Designing a minibinder against a Sphingobacterium cupin

The binder covers a patch of loops and strands, with both hydrophobic and charged side chains, on a quercetin dioxygenase-like cupin family protein from Sphingobacterium. Every structure and binding outcome here is computed rather than measured.

Target sequence: MKFSKIKSTLILLLMLLSFSCKAQKNIIQREDLQHIILDQHLHQVEMQKITLKKAQKAPAHFHPCPVIGFVVEGEITFEIAGQKPKLLQSGDSFYEPKNVKILMFNNNSQIREAKFIAIYLKEDNEKSIQILDFVK

Starting binder, 91 residues: NEPVTLEQLKAAANFYILNKDSMSEDMQWFVANVIADMAEEVAKREDEDEDEDETFEYEVYPDGGDPDEYYILEVIKYNGRYFPFLIPKRQ

Each mutant is made from the current lead, the best design so far, and compared with it. Residues are the binder's unless assigned to the target.

Would you expect F83→I to help this binder engage the target?

Prediction: Yes, it should help. On strand 3, F83 lies against target L103 and M104, while isoleucine keeps only the L103 contact. A smaller, branched side chain may fit this hydrophobic spot more comfortably. This mutant becomes the current lead.

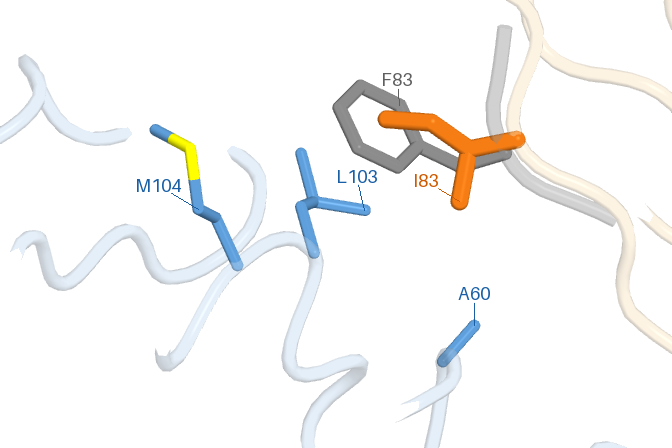
F83→I, with the old side chain gray, the new one orange, and target A60, L103 and M104 blue. Here and below, any dashes link polar atoms that lie close in one sampled model; the description keeps to bonds found in a majority of the models.

How would D21→E/Y78→R/P88→R change the binder's engagement with the target?

Prediction: It strengthens engagement. On helix 1, E21 preserves the salt bridge to target K127. On strand 2, Y78 rested against target E79 and L103; arginine leaves L103 but adds a salt bridge to E79 and a hydrogen bond to the target's Q83 backbone. Position 88 shifts from target F134 to V135. The new charge pair plausibly helps, though no swap is isolated. All three carry forward.

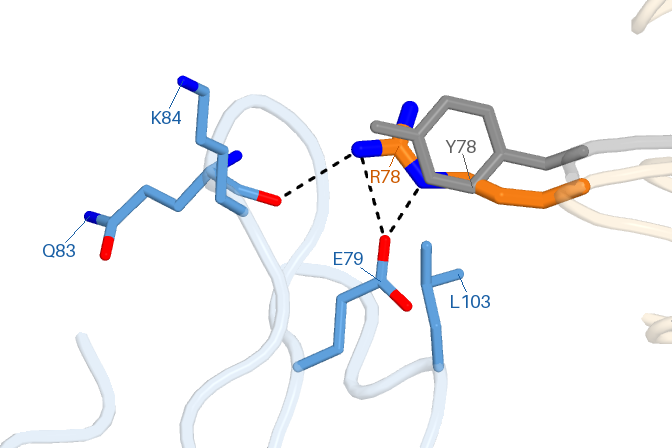
Y78→R beside target E79, Q83, K84 and L103.

Is the binder worse than the current lead after E74→N?

Prediction: Yes, it binds far worse. E74 on strand 2 forms a salt bridge with target K101, whereas the shorter, neutral asparagine makes no lasting contact. That charge pair appears important, and E74 stays.

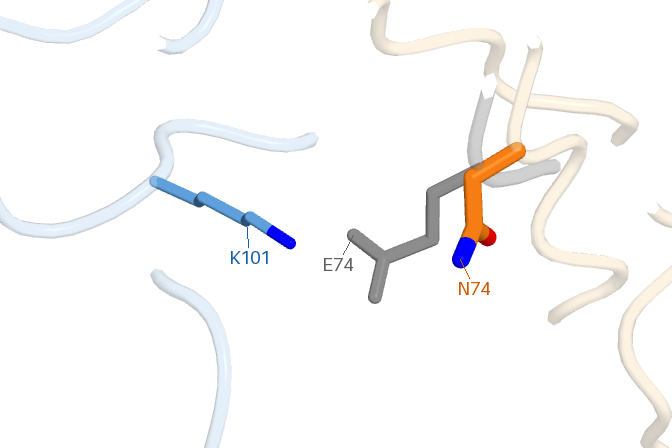
E74→N beside target K101.

Can I order R78→I without worrying about losing binding?

Prediction: No, binding likely drops sharply. Isoleucine reaches target L103 but gives up the salt bridge to target E79 and the hydrogen bond to Q83. A hydrophobic contact seems a poor substitute for these polar links, so R78 stays.

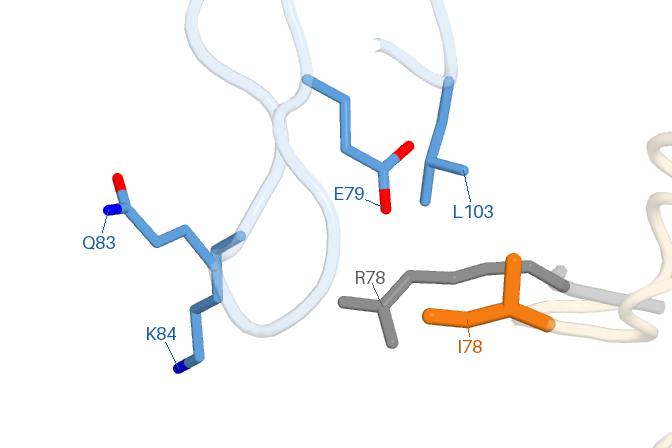
R78→I beside target E79, Q83, K84 and L103.

With V31→I/E54→G/I83→F, does the binder become less sticky toward the target?

Prediction: Yes, much less sticky. Positions 31 on helix 2 and 54 on strand 1 have no lasting target contact before or after. F83 spreads from target L103 onto A60 and M104, while Y16 loses its hold on target I31's namesake-free neighbor region, specifically the backbone and side chain of I131. Undoing the earlier gain at 83 probably contributes, but the other swaps may too. None is kept.

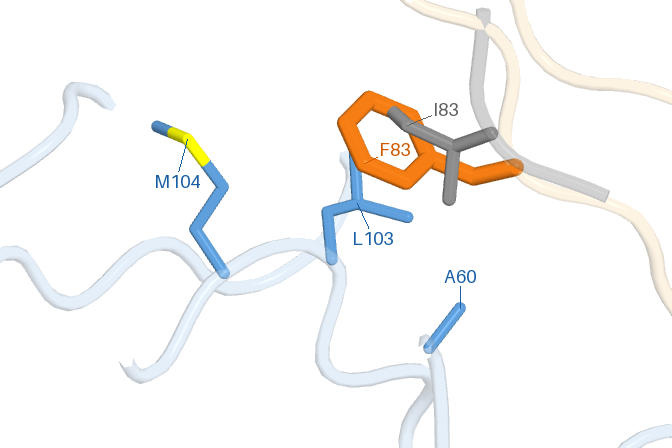
I83→F beside target A60, L103 and M104.

Does I83→L/F85→Y/R88→F strengthen binding to the target?

Prediction: No, binding gets far weaker. In the current lead, these strand 3 residues meet target L103 (I83), A60, F62, K101 and L103 (F85), and V135 (R88). The mutant cannot be placed reliably, so the loss cannot be traced to one swap. The lead stands.

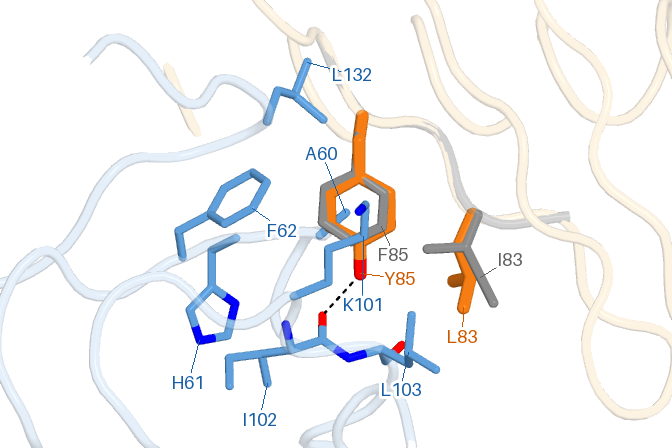
I83→L/F85→Y near target A60, F62, K101 and L103.

Would you expect I35→Q/I87→L/R88→I to help this binder engage the target?

Prediction: No, it should greatly hinder engagement. I35 on helix 2 sits against target L132, I87 grazes target F62, K101 and F134, and R88 meets target V135. Polar glutamine may suit the leucine poorly, but with three swaps and no dependable bound structure, the cause is open. All are dropped.

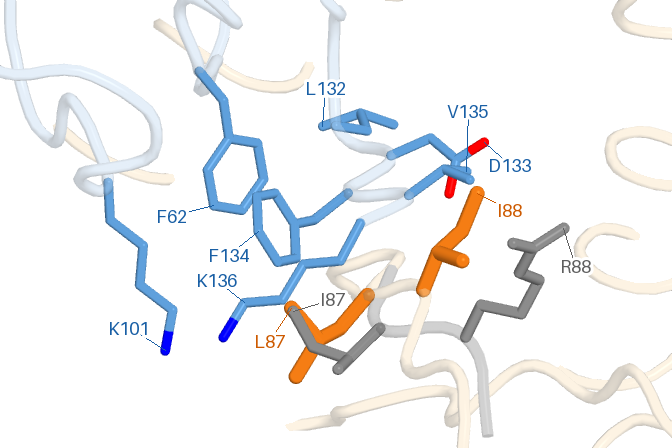
I87→L/R88→I overlaid on the earlier design's pose, near target F62, K101, F134 and V135.

How would R78→K/L86→I/I87→A change the binder's engagement with the target?

Prediction: It weakens engagement. K78 keeps the salt bridge to target E79 but loses the bond to the Q83 backbone. I86 retains the backbone hydrogen bonds to target L132 and F134, and A87 only brushes F134. Lysine's more limited hydrogen bonding could explain the decline, though it is not tested alone. The lead is unchanged.

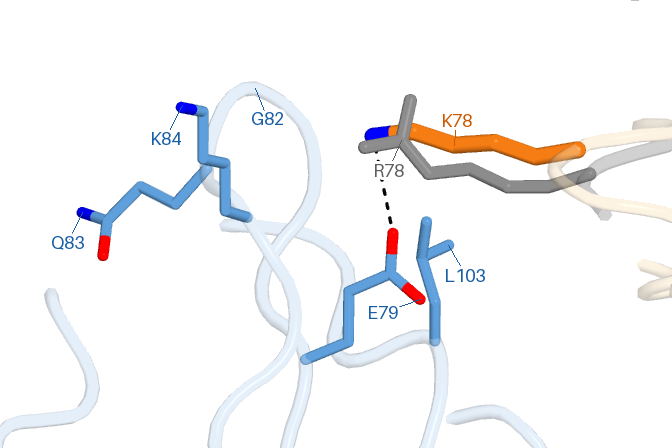
R78→K beside target E79, G82, Q83 and K84.

Is the binder worse than the current lead after P84→A/F85→W/L86→P?

Prediction: Yes, it binds far worse. No convincing complex emerges. On strand 3, P84 skims target A60 and L132, F85 fills the site by target F62, and L86 pairs with the target's backbone. Proline lacks the amide hydrogen used in such pairing, and tryptophan may be too bulky, but any of the swaps could be responsible. None carries forward.

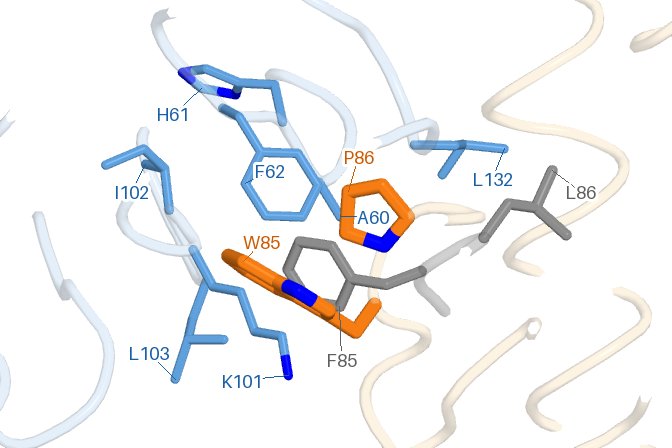
F85→W/L86→P overlaid on the earlier design's pose, near target A60, F62, L103 and L132.

Can I order P84→A alone without worrying about losing binding?

Prediction: No, binding likely drops steeply. The binder's placement becomes uncertain, which proline's faint contacts with target A60 and L132 do not explain. Its ring may hold strand 3 in shape. P84 stays.

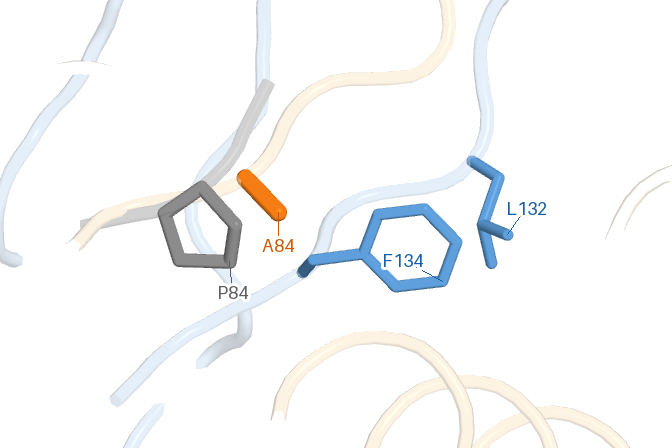
P84→A beside target L132 and F134.

With Q28→N, does the binder become less sticky toward the target?

Prediction: Yes, far less sticky. Both amides on helix 2 only graze target I131, so the local contact offers no explanation. Elsewhere, Y16, F85 and R88 lose packing against target I131, F62 and V135 respectively, while I87 gains target F134, suggesting a wider shift. Q28 stays.

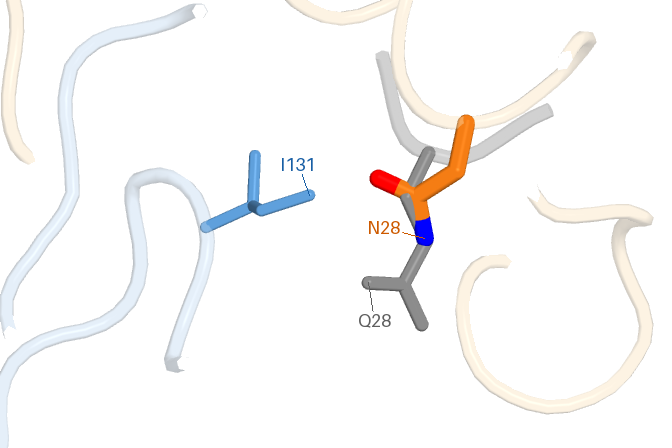
Q28→N beside target I131.

Does Y16→I/W29→T/F85→Q strengthen binding to the target?

Prediction: No, binding gets much weaker. Y16 on helix 1 lies against target I131 and L132 and hydrogen-bonds to the I131 backbone. W29 on helix 2 covers target L52, Q56 through P59, and I131. Removing both rings along with that of F85 probably strips away much of the buried surface, although the mutant's own contacts are unresolved. It is set aside.

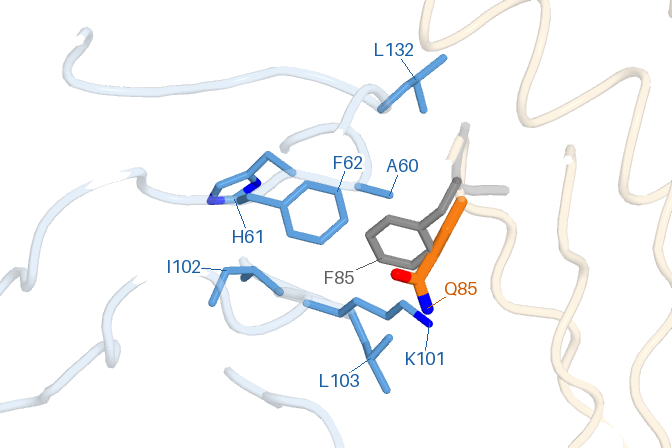
F85→Q overlaid on the earlier design's pose, near target A60, F62, K101 and L103.

Would you expect F85→R to help this binder engage the target?

Prediction: No, it should severely hinder engagement. Phenylalanine nestles among target A60, F62, K101 and L103, while the arginine mutant finds no trustworthy position. A positive charge probably fits badly in a largely nonpolar site beside a lysine. F85 stays.

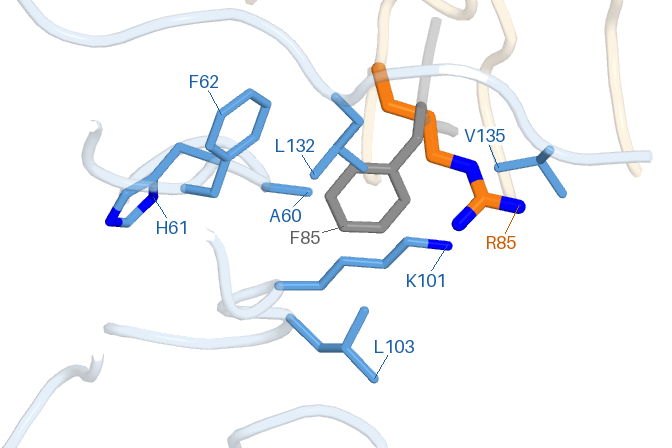
F85→R near target A60, F62, K101 and L103.

How would F85→H change the binder's engagement with the target?

Prediction: It weakens engagement greatly. Histidine keeps a flat ring, yet the bound arrangement is again uncertain. The site around target F62 and L103 seems to need phenylalanine's size and hydrophobicity as well, so the lead stands.

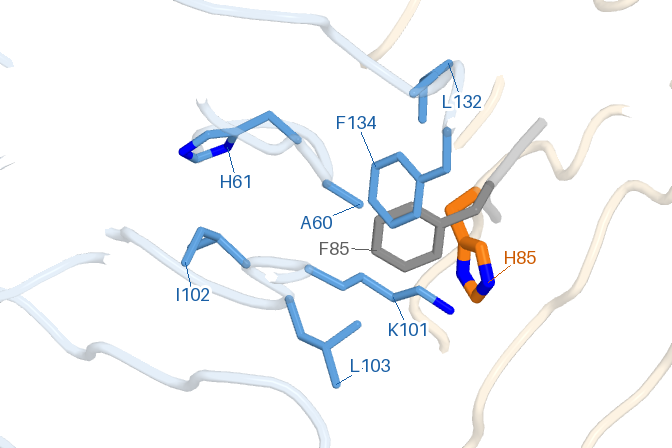
F85→H near target A60, H61, K101 and L103.

Is the binder worse than the current lead after I83→W?

Prediction: Yes, it binds far worse. Isoleucine fits against target L103, but with tryptophan the binder has no reliable placement. Together with phenylalanine's poorer showing, this suggests limited room for rings here. I83 stays.

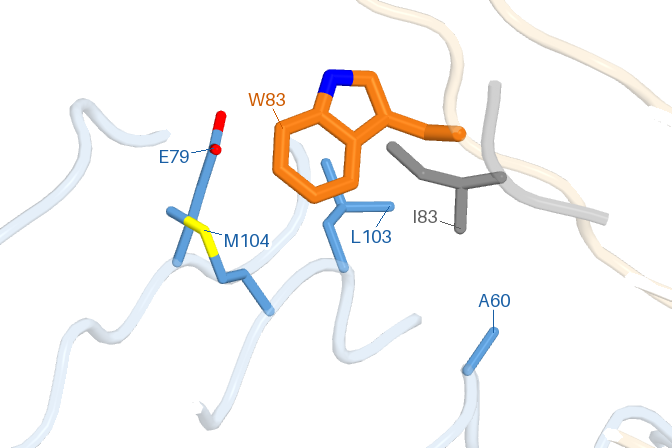
I83→W overlaid on the earlier design's pose, near target A60, E79, L103 and M104.

Can I order E25→I without worrying about losing binding?

Prediction: No, binding likely drops. E25 on helix 2 only brushes target I129 and I131. Isoleucine settles against both, but F85 loses target F62. The added contact may come at the expense of fit elsewhere, and E25 stays.

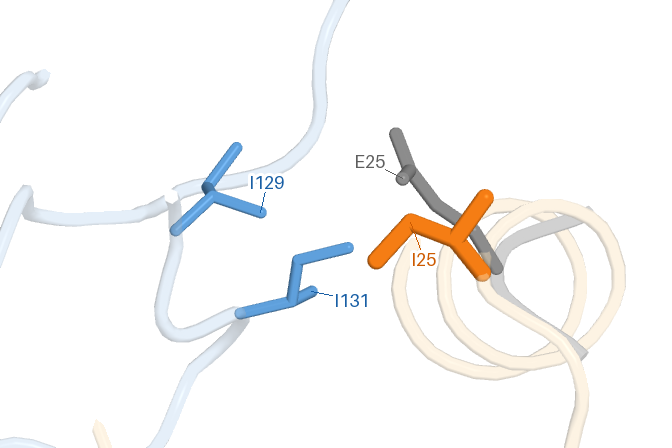
E25→I beside target I129 and I131.

With N33→Q, does the binder become less sticky toward the target?

Prediction: Yes, much less sticky. N33 on helix 2 lightly meets target K57 and P59, and the longer glutamine holds neither. Asparagine hydrogen-bonds to the K57 backbone in several related designs, so length may matter, but the lead's faint contacts do not explain so large a loss. N33 stays.

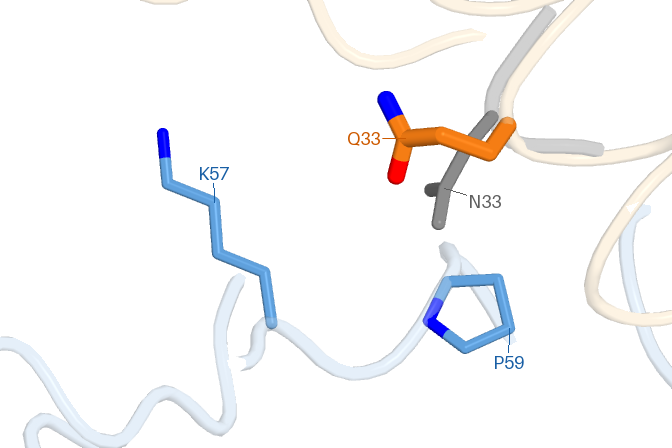
N33→Q beside target K57 and P59.

Does L86→N strengthen binding to the target?

Prediction: No, binding gets far weaker. L86 leans on target L132 and forms backbone hydrogen bonds with L132 and F134. Asparagine loses these, instead bonding to target K101 and touching F134. A hydrophobic side chain may keep the backbones aligned, as they also were with isoleucine. L86 stays.

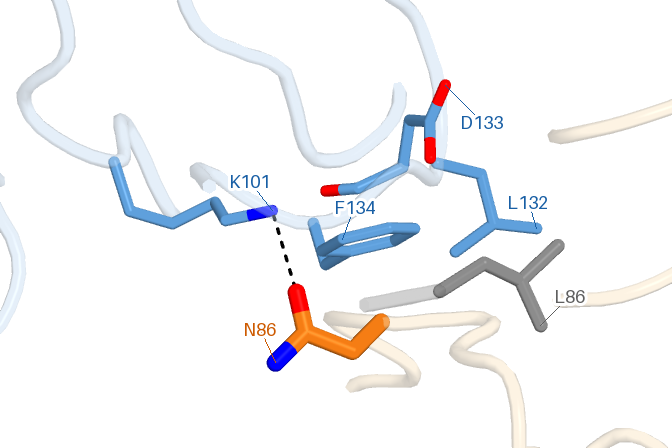
L86→N beside target K101, L132, D133 and F134.

The best design overall carries D21→E/Y78→R/F83→I/P88→R. It is predicted to bind far better than the start, with a confidently modelled interface.

Final sequence: NEPVTLEQLKAAANFYILNKESMSEDMQWFVANVIADMAEEVAKREDEDEDEDETFEYEVYPDGGDPDEYYILEVIKRNGRYIPFLIRKRQ

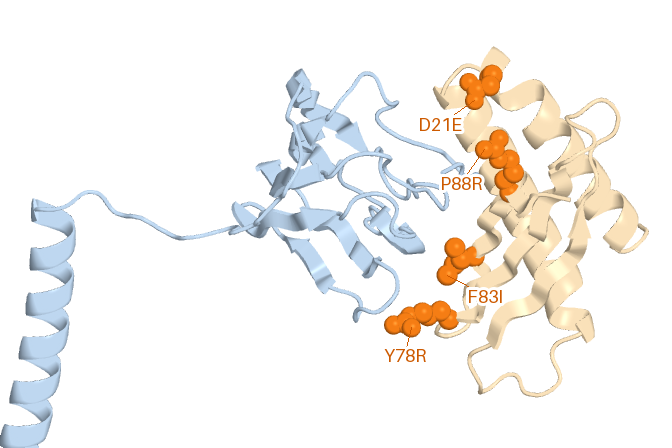
The final complex, with the target pale blue, the binder pale orange, and side chains that differ from the start as orange spheres.

What does this target want from a binder? The predictions favor a hydrophobic core: compact isoleucine at 83 against target L103, phenylalanine at 85 beside target A60 and F62, and leucine at 86 pairing its backbone with target L132 and F134. Y16, W29, A32 and I35 extend the interface over the target's loops, though none is tested alone. Around this core, the predictions favor complementary charges, especially E74 facing target K101 and R78 facing target E79. They argue against large rings at 83, polar replacements at 85 or 86, and removing either charge pair. They also favor keeping E25, Q28, N33 and P84, where single swaps lower predicted binding even though the original contacts are light.